The starting design is a 75-residue minibinder directed at a JmjC domain-containing protein. Structures and outcomes are computed, not measured, so every effect on binding is a prediction.

Target sequence: MKQIEMQTDGFYRIIPMKEFRRTPGVEFHIMTKDTIPRIDGVDRVIHETDALSPGSIGDIARPWYMHRHQDDNLLVLSGKRTVDIYHRPTKQMLSFEATRDEIKMNGETVYSEPAILVWPRGVFHRIKSGKEGSASLNLATRYEGFDIKTNFSIYDLNIETGEYREIRRGDLDQR

Starting design: GYFAVTIRRGTKSPAEYKRLIRIVLRQMREQAANLRKQVAEAARNGDPNAEELKQYLKDTEEQIQELEEELRSLS

Computed backbone of the complex, before any changes:
């Protein structure tokens, strides 16, 4: 497992990127080929100021995504993303902040270089961007059973009990 | 186990590595306390998930012990 500096199996990984080139005003970082098993999709994701993903639904202010058949590998390129993740079997929640150069876990810096924040299939997640918005790439790994119509379904989740229900099917927001 | 934790030193200085281990230990101790409460509640309620929760707790406690030993070995 090259470049993996921090992980909890079934919950999250932090994959550092290696500095490759640095010249005045320009820096390149790379990820070695085998740190993400397979990239089946690449999403360009732009958040405006204070954006929520997913957004509110009815009286549920901060609902959740959960992908049954996709891992998310998040690379933030600008701005700040606060990513809450929840491991349902242990009812554990962590809050990460990711920028282009730093990852914090529950408010404490755990990595101060460019890195990819990863959560595997089954992990509930919700994201908020800061006042400057944010830009990222999501590098998706997809497994048998993947269905684009439901991959982005939105859930109400009780973090105390682990009970959850689908409140909006993903394809309702898709073109 | 179910819930294995891995921290690699990489290019971190000894001080940075110790700091990271301490951050992770704090989080894992909080999770162990949370799991102990869940195991107790599951036992009282006859929850079929009780044995899975016990295994998560055992794994978490073992990882805490391993990280504590790692931290001591770095002094």
């Amino acid at each position: 497992m090259k470049q993996i500096e921090m992980q909890t199996d079934g919950f999250y990984r932090i994959i550092p990127m290696k500095e490759f080139r640095r010249t005045p005003g320009v820096e390149f970082h790379i990820m070695t080929k085998d740190t993400i098993p397979r990239i089946d999709g690449v999403d360009r994701v732009i958040h405006e100021t204070d954006a929520l993903s997913p957004g509110s639904i009815g009286d549920i202010a901060r609902p959740w995504y959960m992908h049954r058949h996709q891992d998310d590998n998040l690379l933030v390129l600008s701005g700040k993303r606060t990513v809450d993740i929840y491991h349902r079997p242990t009812k554990q929640m962590l809050s990460f902040e990711a920028t282009r150069d730093e990852i914090k876990m529950n408010g404490e810096t755990v990595y101060s270089e460019p890195a990819i924040l990863v959560w595997p299939r089954g992990v509930f997640h919700r994201i908020k961007s800061g006042k400057e918005g944010s830009a990222s790439l999501n590098l998706a790994t997809r497994y048998e059973g993947f269905d684009i119509k439901t991959n982005f379904s939105i859930y109400d989740l009780n973090i105390e009990t682990g009970e959850y229900r689908e409140i909006r099917r993903g394809d309702l927001d898709q073109r | 186990g179910y819930f294995a934790v891995t921290i690699r030193r990489g290019t971190k200085s000894p001080a940075e590595y110790k700091r990271l281990i301490r951050i992770v230990l704090r989080q894992m101790r909080e999770q162990a306390a949370n799991l102990r409460k869940q195991v107790a509640e599951a036992a009282r309620n006859g929850d079929p998930n009780a044995e899975e929760l016990k295994q998560y707790l055992k794994d978490t406690e073992e990882q805490i012990q391993e990280l504590e030993e790692e931290l001591r070995s770095l002094s």

The binder pairs a short strand and its flanking loops with the target, making backbone hydrogen bonds to target Glu5, Gln7 and Asp9. Its first helix runs across target Met6, Val110, Glu108 and Leu94 toward Gln92, Lys91 and Thr90. From the second helix, binder Tyr56 rests against target His87, Pro89 and Thr90. Each candidate is made from, and compared with, the best design so far, called the incumbent.

## Candidate 1: position 10

Changing glycine 10 to valine leaves the score essentially level. This binder loop residue grazes target Glu5 as glycine and target Lys2 as valine, so the added side chain finds little to hold. Binder Gln31 loses its hydrogen bond to target Gln92 at no evident cost. The starting design remains the incumbent.

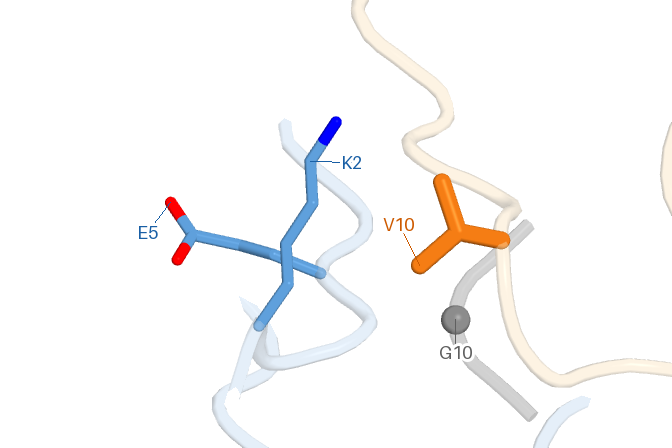
Glycine 10 to valine near target Lys2 and Glu5, with the old side chain gray, the new one orange and target residues blue. Here and below, any dashes link polar atoms that lie close in one sampled model; the description keeps to bonds found in a majority of the models.

## Candidate 2: position 26

Arginine 26 to lysine gives neither a predicted gain nor a loss. In the binder's first helix, arginine forms a salt bridge with target Glu108, whereas lysine keeps the charge but makes no lasting contact. The bond from binder Gln31 to target Gln92 also disappears. The salt bridge seems to contribute little, and the incumbent stays.

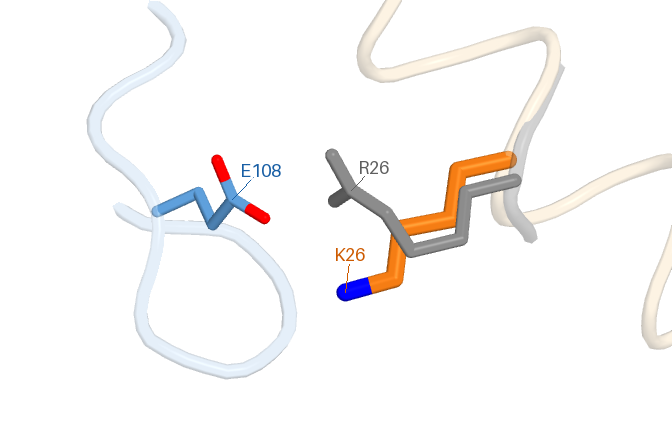
Arginine 26 to lysine beside target Glu108.

## Candidate 3: position 53

With leucine 53 changed to glutamine, the candidate roughly ties the incumbent and is not adopted. In the binder's second helix, leucine just brushes target Pro89, and glutamine just brushes target Lys91. So peripheral a position apparently accepts either a hydrophobic or a polar side chain.

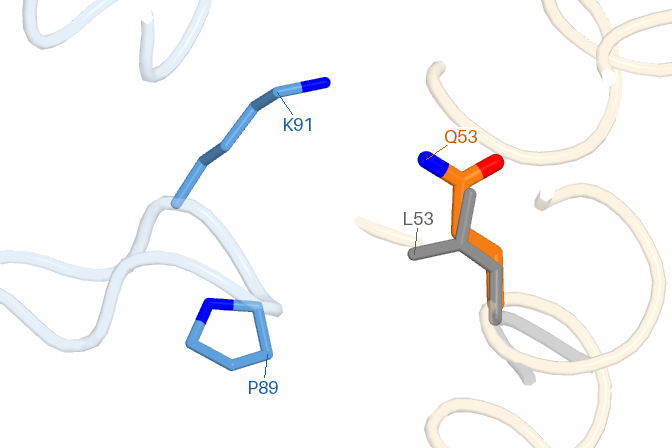
Leucine 53 to glutamine near target Pro89 and Lys91.

## Candidate 4: position 8

Replacing arginine 8 with leucine makes no appreciable difference to the score. Arginine, in the loop after the binder's strand, shares a backbone hydrogen bond with target Glu5. Leucine lies against that same residue instead, and the two ways of meeting it appear comparable. Arginine is retained.

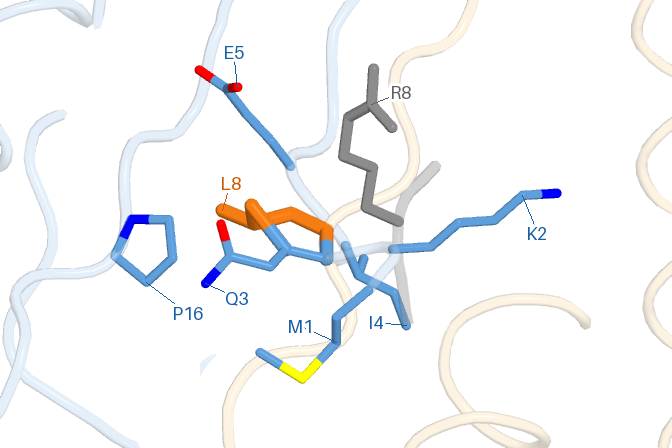
Arginine 8 to leucine with the target segment from Met1 to Glu5, and Pro16.

## Candidate 5: position 10

Glycine 10 to tyrosine is neutral by the score. Where glycine only skims target Glu5, the aromatic ring spreads over target Lys2, Gln3 and Ile4. Binder Leu20 also reaches target Ile4, while binder Gln31 loses its bond to target Gln92. Together with the valine result, this suggests that bulk here is tolerated but unrewarded. Glycine stays.

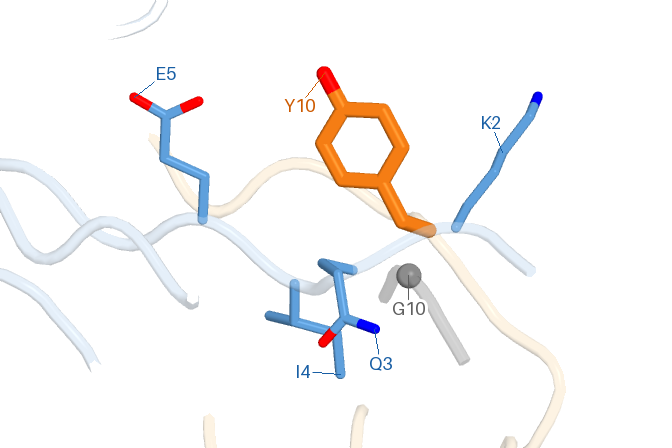
Glycine 10 to tyrosine alongside target Lys2, Gln3, Ile4 and Glu5.

## Candidate 6: position 27

Glutamine 27 to lysine produces a large predicted loss. From the binder's first helix, glutamine lies against target Leu94 and Met105. Lysine keeps the Leu94 contact and bonds to the backbone of target Met93, but no longer covers Met105. A charged tip may be costly on this partly hydrophobic patch, despite the new hydrogen bond. The incumbent stands.

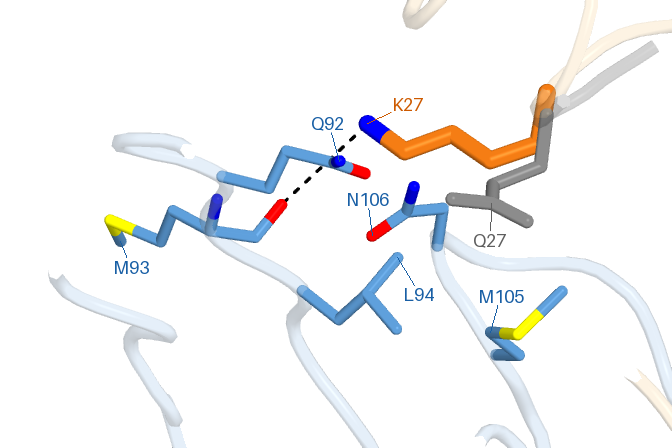
Glutamine 27 to lysine among target Gln92, Met93, Leu94, Met105 and Asn106.

## Candidate 7: position 31

The candidate carrying glutamine 31 to histidine is far inferior by the score and is set aside. This first-helix glutamine hydrogen bonds to target Gln92 and to the backbone of target Thr90. Histidine touches both but bonds to neither. Binder Leu35 also leaves target Thr90 and binder Tyr56 leaves target His87, though binder Thr11 gains a backbone bond to target Glu5.

Since earlier candidates lose the Gln92 bond harmlessly, the likelier causes are the missing Thr90 bond and the disturbed packing nearby. A rigid ring may be unable to reach where the flexible amide does.

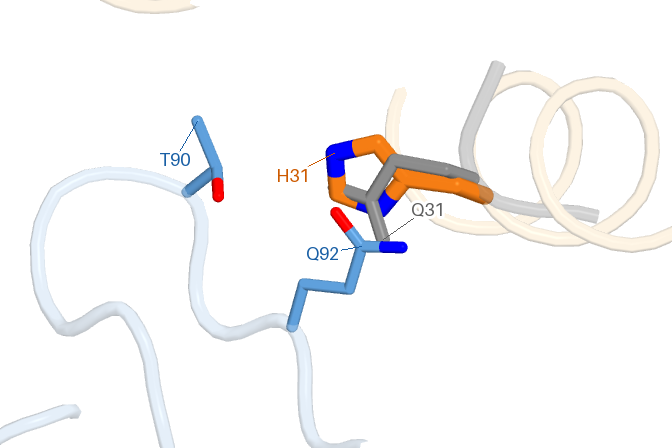
Glutamine 31 to histidine next to target Thr90 and Gln92.

## Candidate 8: positions 27, 34 and 35

Glutamine 27 to serine, asparagine 34 to leucine and leucine 35 to tyrosine together bring a large predicted loss. All lie in the binder's first helix. The short serine only skirts target Leu94 and Met105, which glutamine covers, and nearby Asn106. Leu34 gives up asparagine's faint contact with target Thr90 and Lys91. Tyr35 trades packing on Thr90 for a bond to its backbone.

Elsewhere, binder Tyr56 gains a bond to the backbone of target Pro89, but binder Phe3 separates from target Thr8, Phe11 and His87. The new hydrogen bonds seem not to offset the lost packing, although no single replacement can be blamed. None is kept.

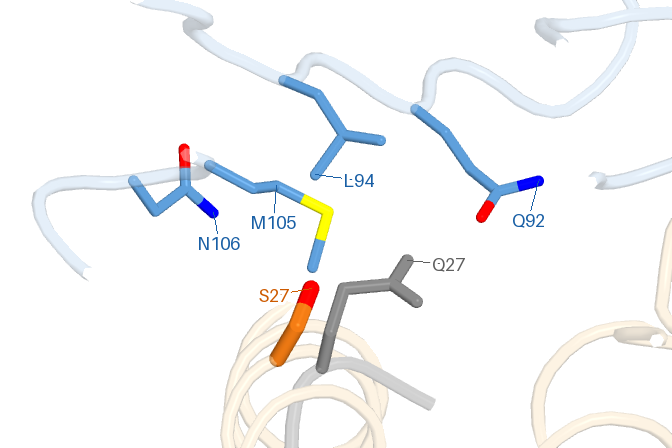
Glutamine 27 to serine with target Gln92, Leu94, Met105 and Asn106.

## Candidate 9: position 6

The score is about the same after threonine 6 is changed to histidine. Both residues, in the binder's strand, rest on target Gln7 and pair with its backbone. That pairing uses main-chain atoms, which probably explains why the side chain can vary. Threonine remains in the incumbent.

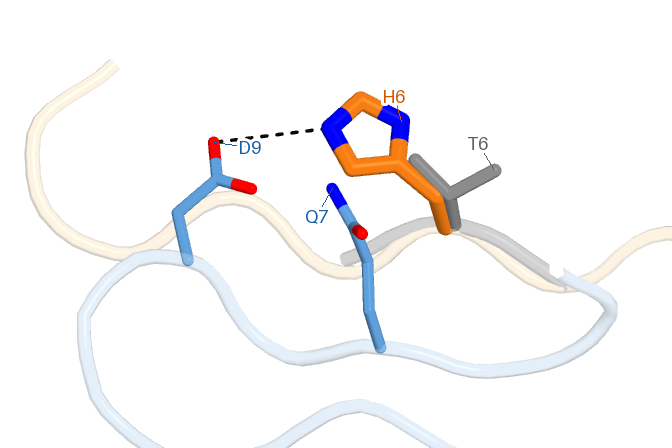
Threonine 6 to histidine near target Gln7 and Asp9.

## Candidate 10: position 11

Threonine 11 to leucine is inferior by the score. Threonine, in a binder loop, makes only marginal contact with target Glu5. Leucine leans on target Met1 and forms a backbone bond with target Lys2. Binder Lys12 adds a salt bridge to target Glu113, and binder Tyr17 meets target Ile4. These added contacts do not explain the predicted loss, and the replacement is dropped.

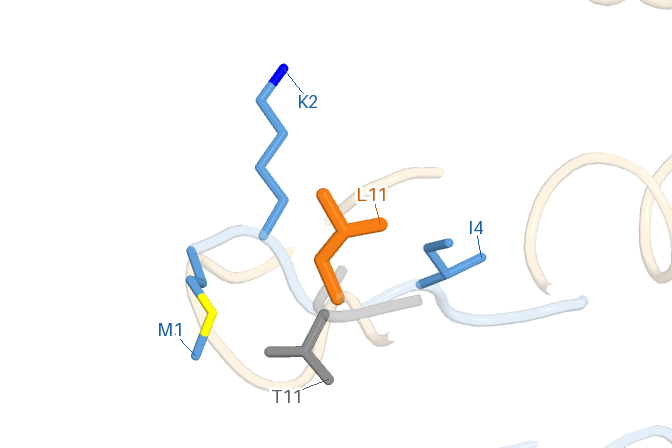
Threonine 11 to leucine beside target Met1, Lys2 and Ile4.

## Candidate 11: position 20

A large predicted loss follows from changing leucine 20 to asparagine. Leucine, in the binder's first helix, sits against target Val110. With asparagine, the binder cannot be placed reliably on the target, so no new contacts can be described. A small polar amide is probably a poor substitute at this hydrophobic contact. Leucine stays.

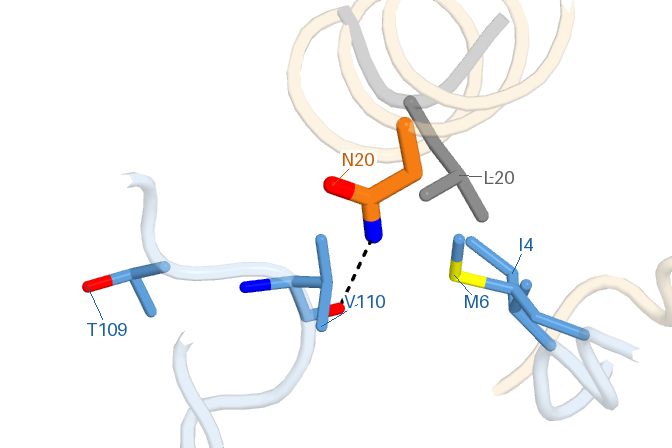
Leucine 20 to asparagine with target Ile4, Met6, Thr109 and Val110.

## Candidate 12: position 20

Leucine 20 to tryptophan leaves the candidate far inferior to the incumbent. Tryptophan extends leucine's contact with target Val110 to target Met6 and Tyr111, and both it and binder Lys12 bond to the Val110 backbone. The contacts alone do not account for the result, but the large ring may keep the helix from seating well. The site seems to need a suitable size as well as hydrophobicity, and tryptophan is not kept.

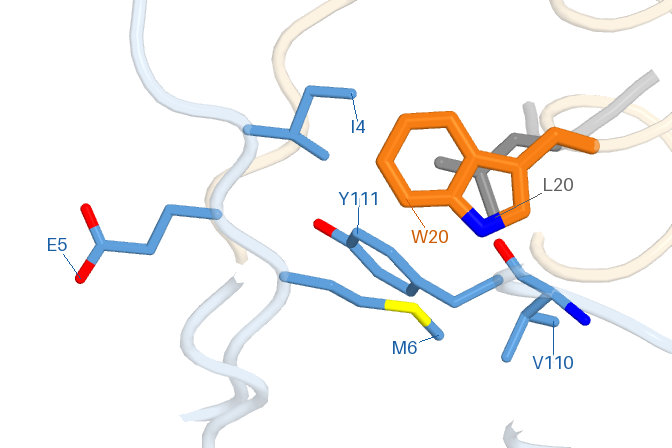
Leucine 20 to tryptophan among target Ile4, Glu5, Met6, Val110 and Tyr111.

## Candidate 13: position 56

Exchanging tyrosine 56 for arginine causes a large predicted loss. The tyrosine ring, on the binder's second helix, covers target His87, Pro89 and Thr90, while arginine scarcely reaches Pro89. Binder Phe3 loses target Phe11 and His87. Binder Gln31 loses its bond to target Gln92 but settles against Thr90, and binder Gln27 gains a backbone bond with Gln92. Tyrosine probably supports a cluster of rings that a flexible, charged chain cannot maintain. The incumbent is unchanged.

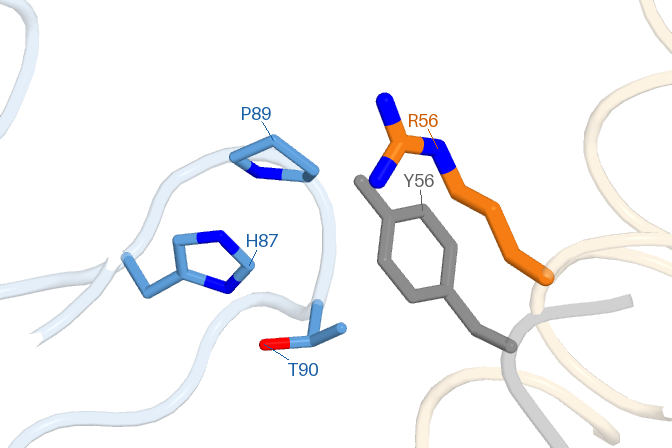
Tyrosine 56 to arginine facing target His87, Pro89 and Thr90.

## Candidate 14: position 20

Leucine 20 to isoleucine is superior by the score. Both side chains rest on target Val110, so the contacts do not reveal the reason. Isoleucine keeps leucine's volume and hydrophobicity, unlike asparagine or tryptophan, and its branching nearer the backbone may fit this surface more snugly. This candidate becomes the incumbent.

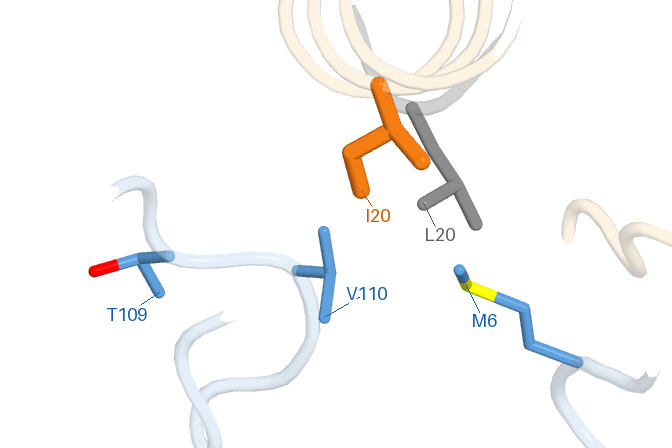
Leucine 20 to isoleucine near target Met6, Thr109 and Val110.

## Candidate 15: position 63

Changing glutamine 63 to asparagine yields a predicted gain. The replacement shortens a polar side chain in the binder's second helix, and neither residue stays in contact with the target. The interface therefore offers no explanation, and any effect is presumably indirect. Asn63 joins Ile20 in the incumbent.

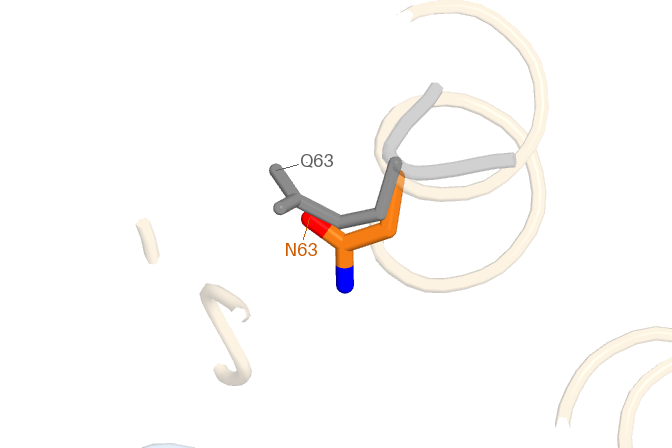
Glutamine 63 to asparagine, with no target residue close enough to be drawn.

## Candidate 16: positions 4, 30 and 38

Alanine 4 to lysine, glutamate 30 to serine and glutamine 38 to methionine make a candidate that is superior by the score. In the binder's opening loop, Lys4 keeps alanine's backbone bond with target Asp9. Position 30, in the first helix, has no persistent target contact before or after. Farther along that helix, Gln38 bonds to target Lys91 and the Thr90 backbone, while Met38 replaces those bonds with packing against both residues.

Methionine may suit threonine's methyl group and lysine's hydrocarbon stem, and the added positive charge may suit the neighborhood of Asp9. The gain cannot be assigned to any one replacement, and all three are carried forward.

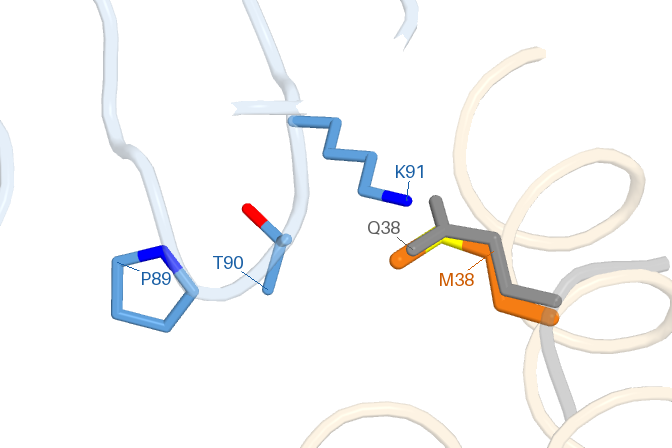
Glutamine 38 to methionine beside target Pro89, Thr90 and Lys91.

## Candidate 17: position 4

Lysine 4 to arginine results in a predicted loss. This binder loop position keeps both its positive charge and its backbone bond with target Asp9, so the contacts leave the difference unexplained. Charge alone evidently does not decide the outcome here. The incumbent keeps lysine.

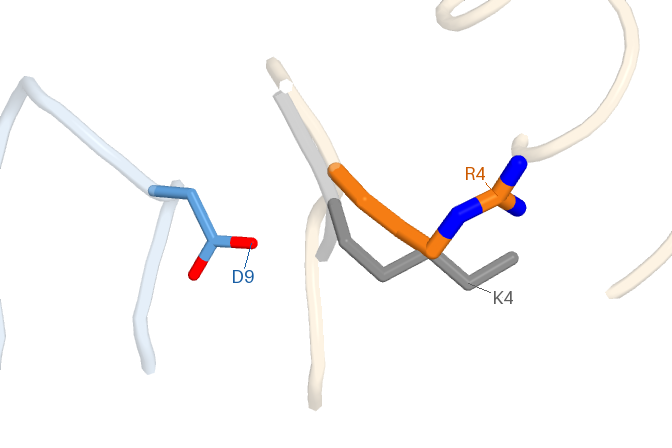
Lysine 4 to arginine next to target Asp9.

## Candidate 18: positions 2, 7 and 35

Combining tyrosine 2 to leucine, isoleucine 7 to valine and leucine 35 to valine proves inferior by the score. Binder loop position 2 grazes target Asp9 with either residue. In the strand, Ile7 presses against target Met6, whereas the shorter valine only brushes Met6 and Glu5. In the first helix, position 35 still meets target Thr90. Thinner packing at Met6 is a plausible cause, but the replacements are not tested separately. None is adopted.

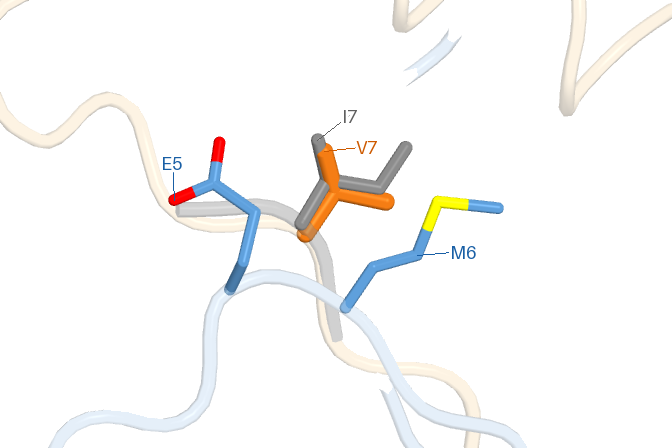
Isoleucine 7 to valine near target Glu5 and Met6.

## The resulting design and what the predictions favor

The best design is candidate 16, which differs from the start by Lys4, Ile20, Ser30, Met38 and Asn63. It is far superior to the start by the score, and its interface is predicted with confidence.

Final design: GYFKVTIRRGTKSPAEYKRIIRIVLRQMRSQAANLRKMVAEAARNGDPNAEELKQYLKDTEENIQELEEELRSLS

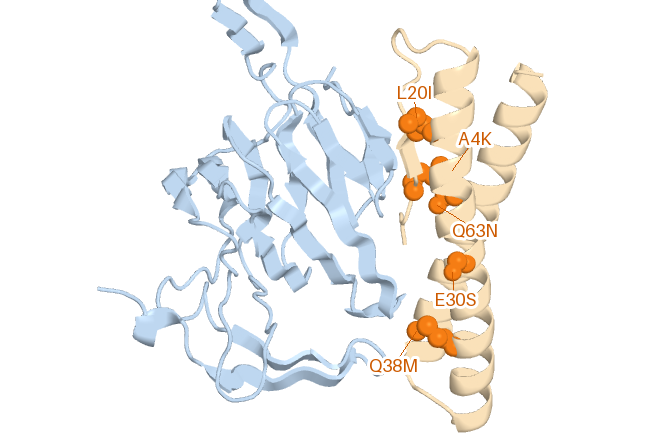
The whole final complex, with the target pale blue, the binder pale orange and the side chains that differ from the start as orange spheres.

The predictions favor a binder that pairs its backbone with target Glu5, Gln7 and Asp9 and lays a helix across the adjoining hydrophobic surface. Binder position 20 prefers a medium-sized aliphatic side chain against target Val110, with isoleucine the best of those tried. Binder Ile7 and Val24 cover target Met6, although neither is tested alone.

Glutamine is favored at binder position 27, over target Leu94, and at 31, where it bonds to the target Thr90 backbone. Binder Tyr56 and Phe3 supply aromatic rings around target His87 and Thr90, and Phe3 tends to lose contact in poorly scoring candidates. Met38 and Lys4 are supported as part of a combination, with lysine preferred to arginine at position 4. Binder positions 6, 8, 10, 26 and 53 tolerate the replacements tried.

The predictions argue against a small polar or very bulky residue at binder position 20, lysine at 27, histidine at 31, arginine at 56 and leucine at 11. Extra contacts alone bring no reliable gain in predicted binding, which appears to depend more on side chains of the right size and polarity at the central positions.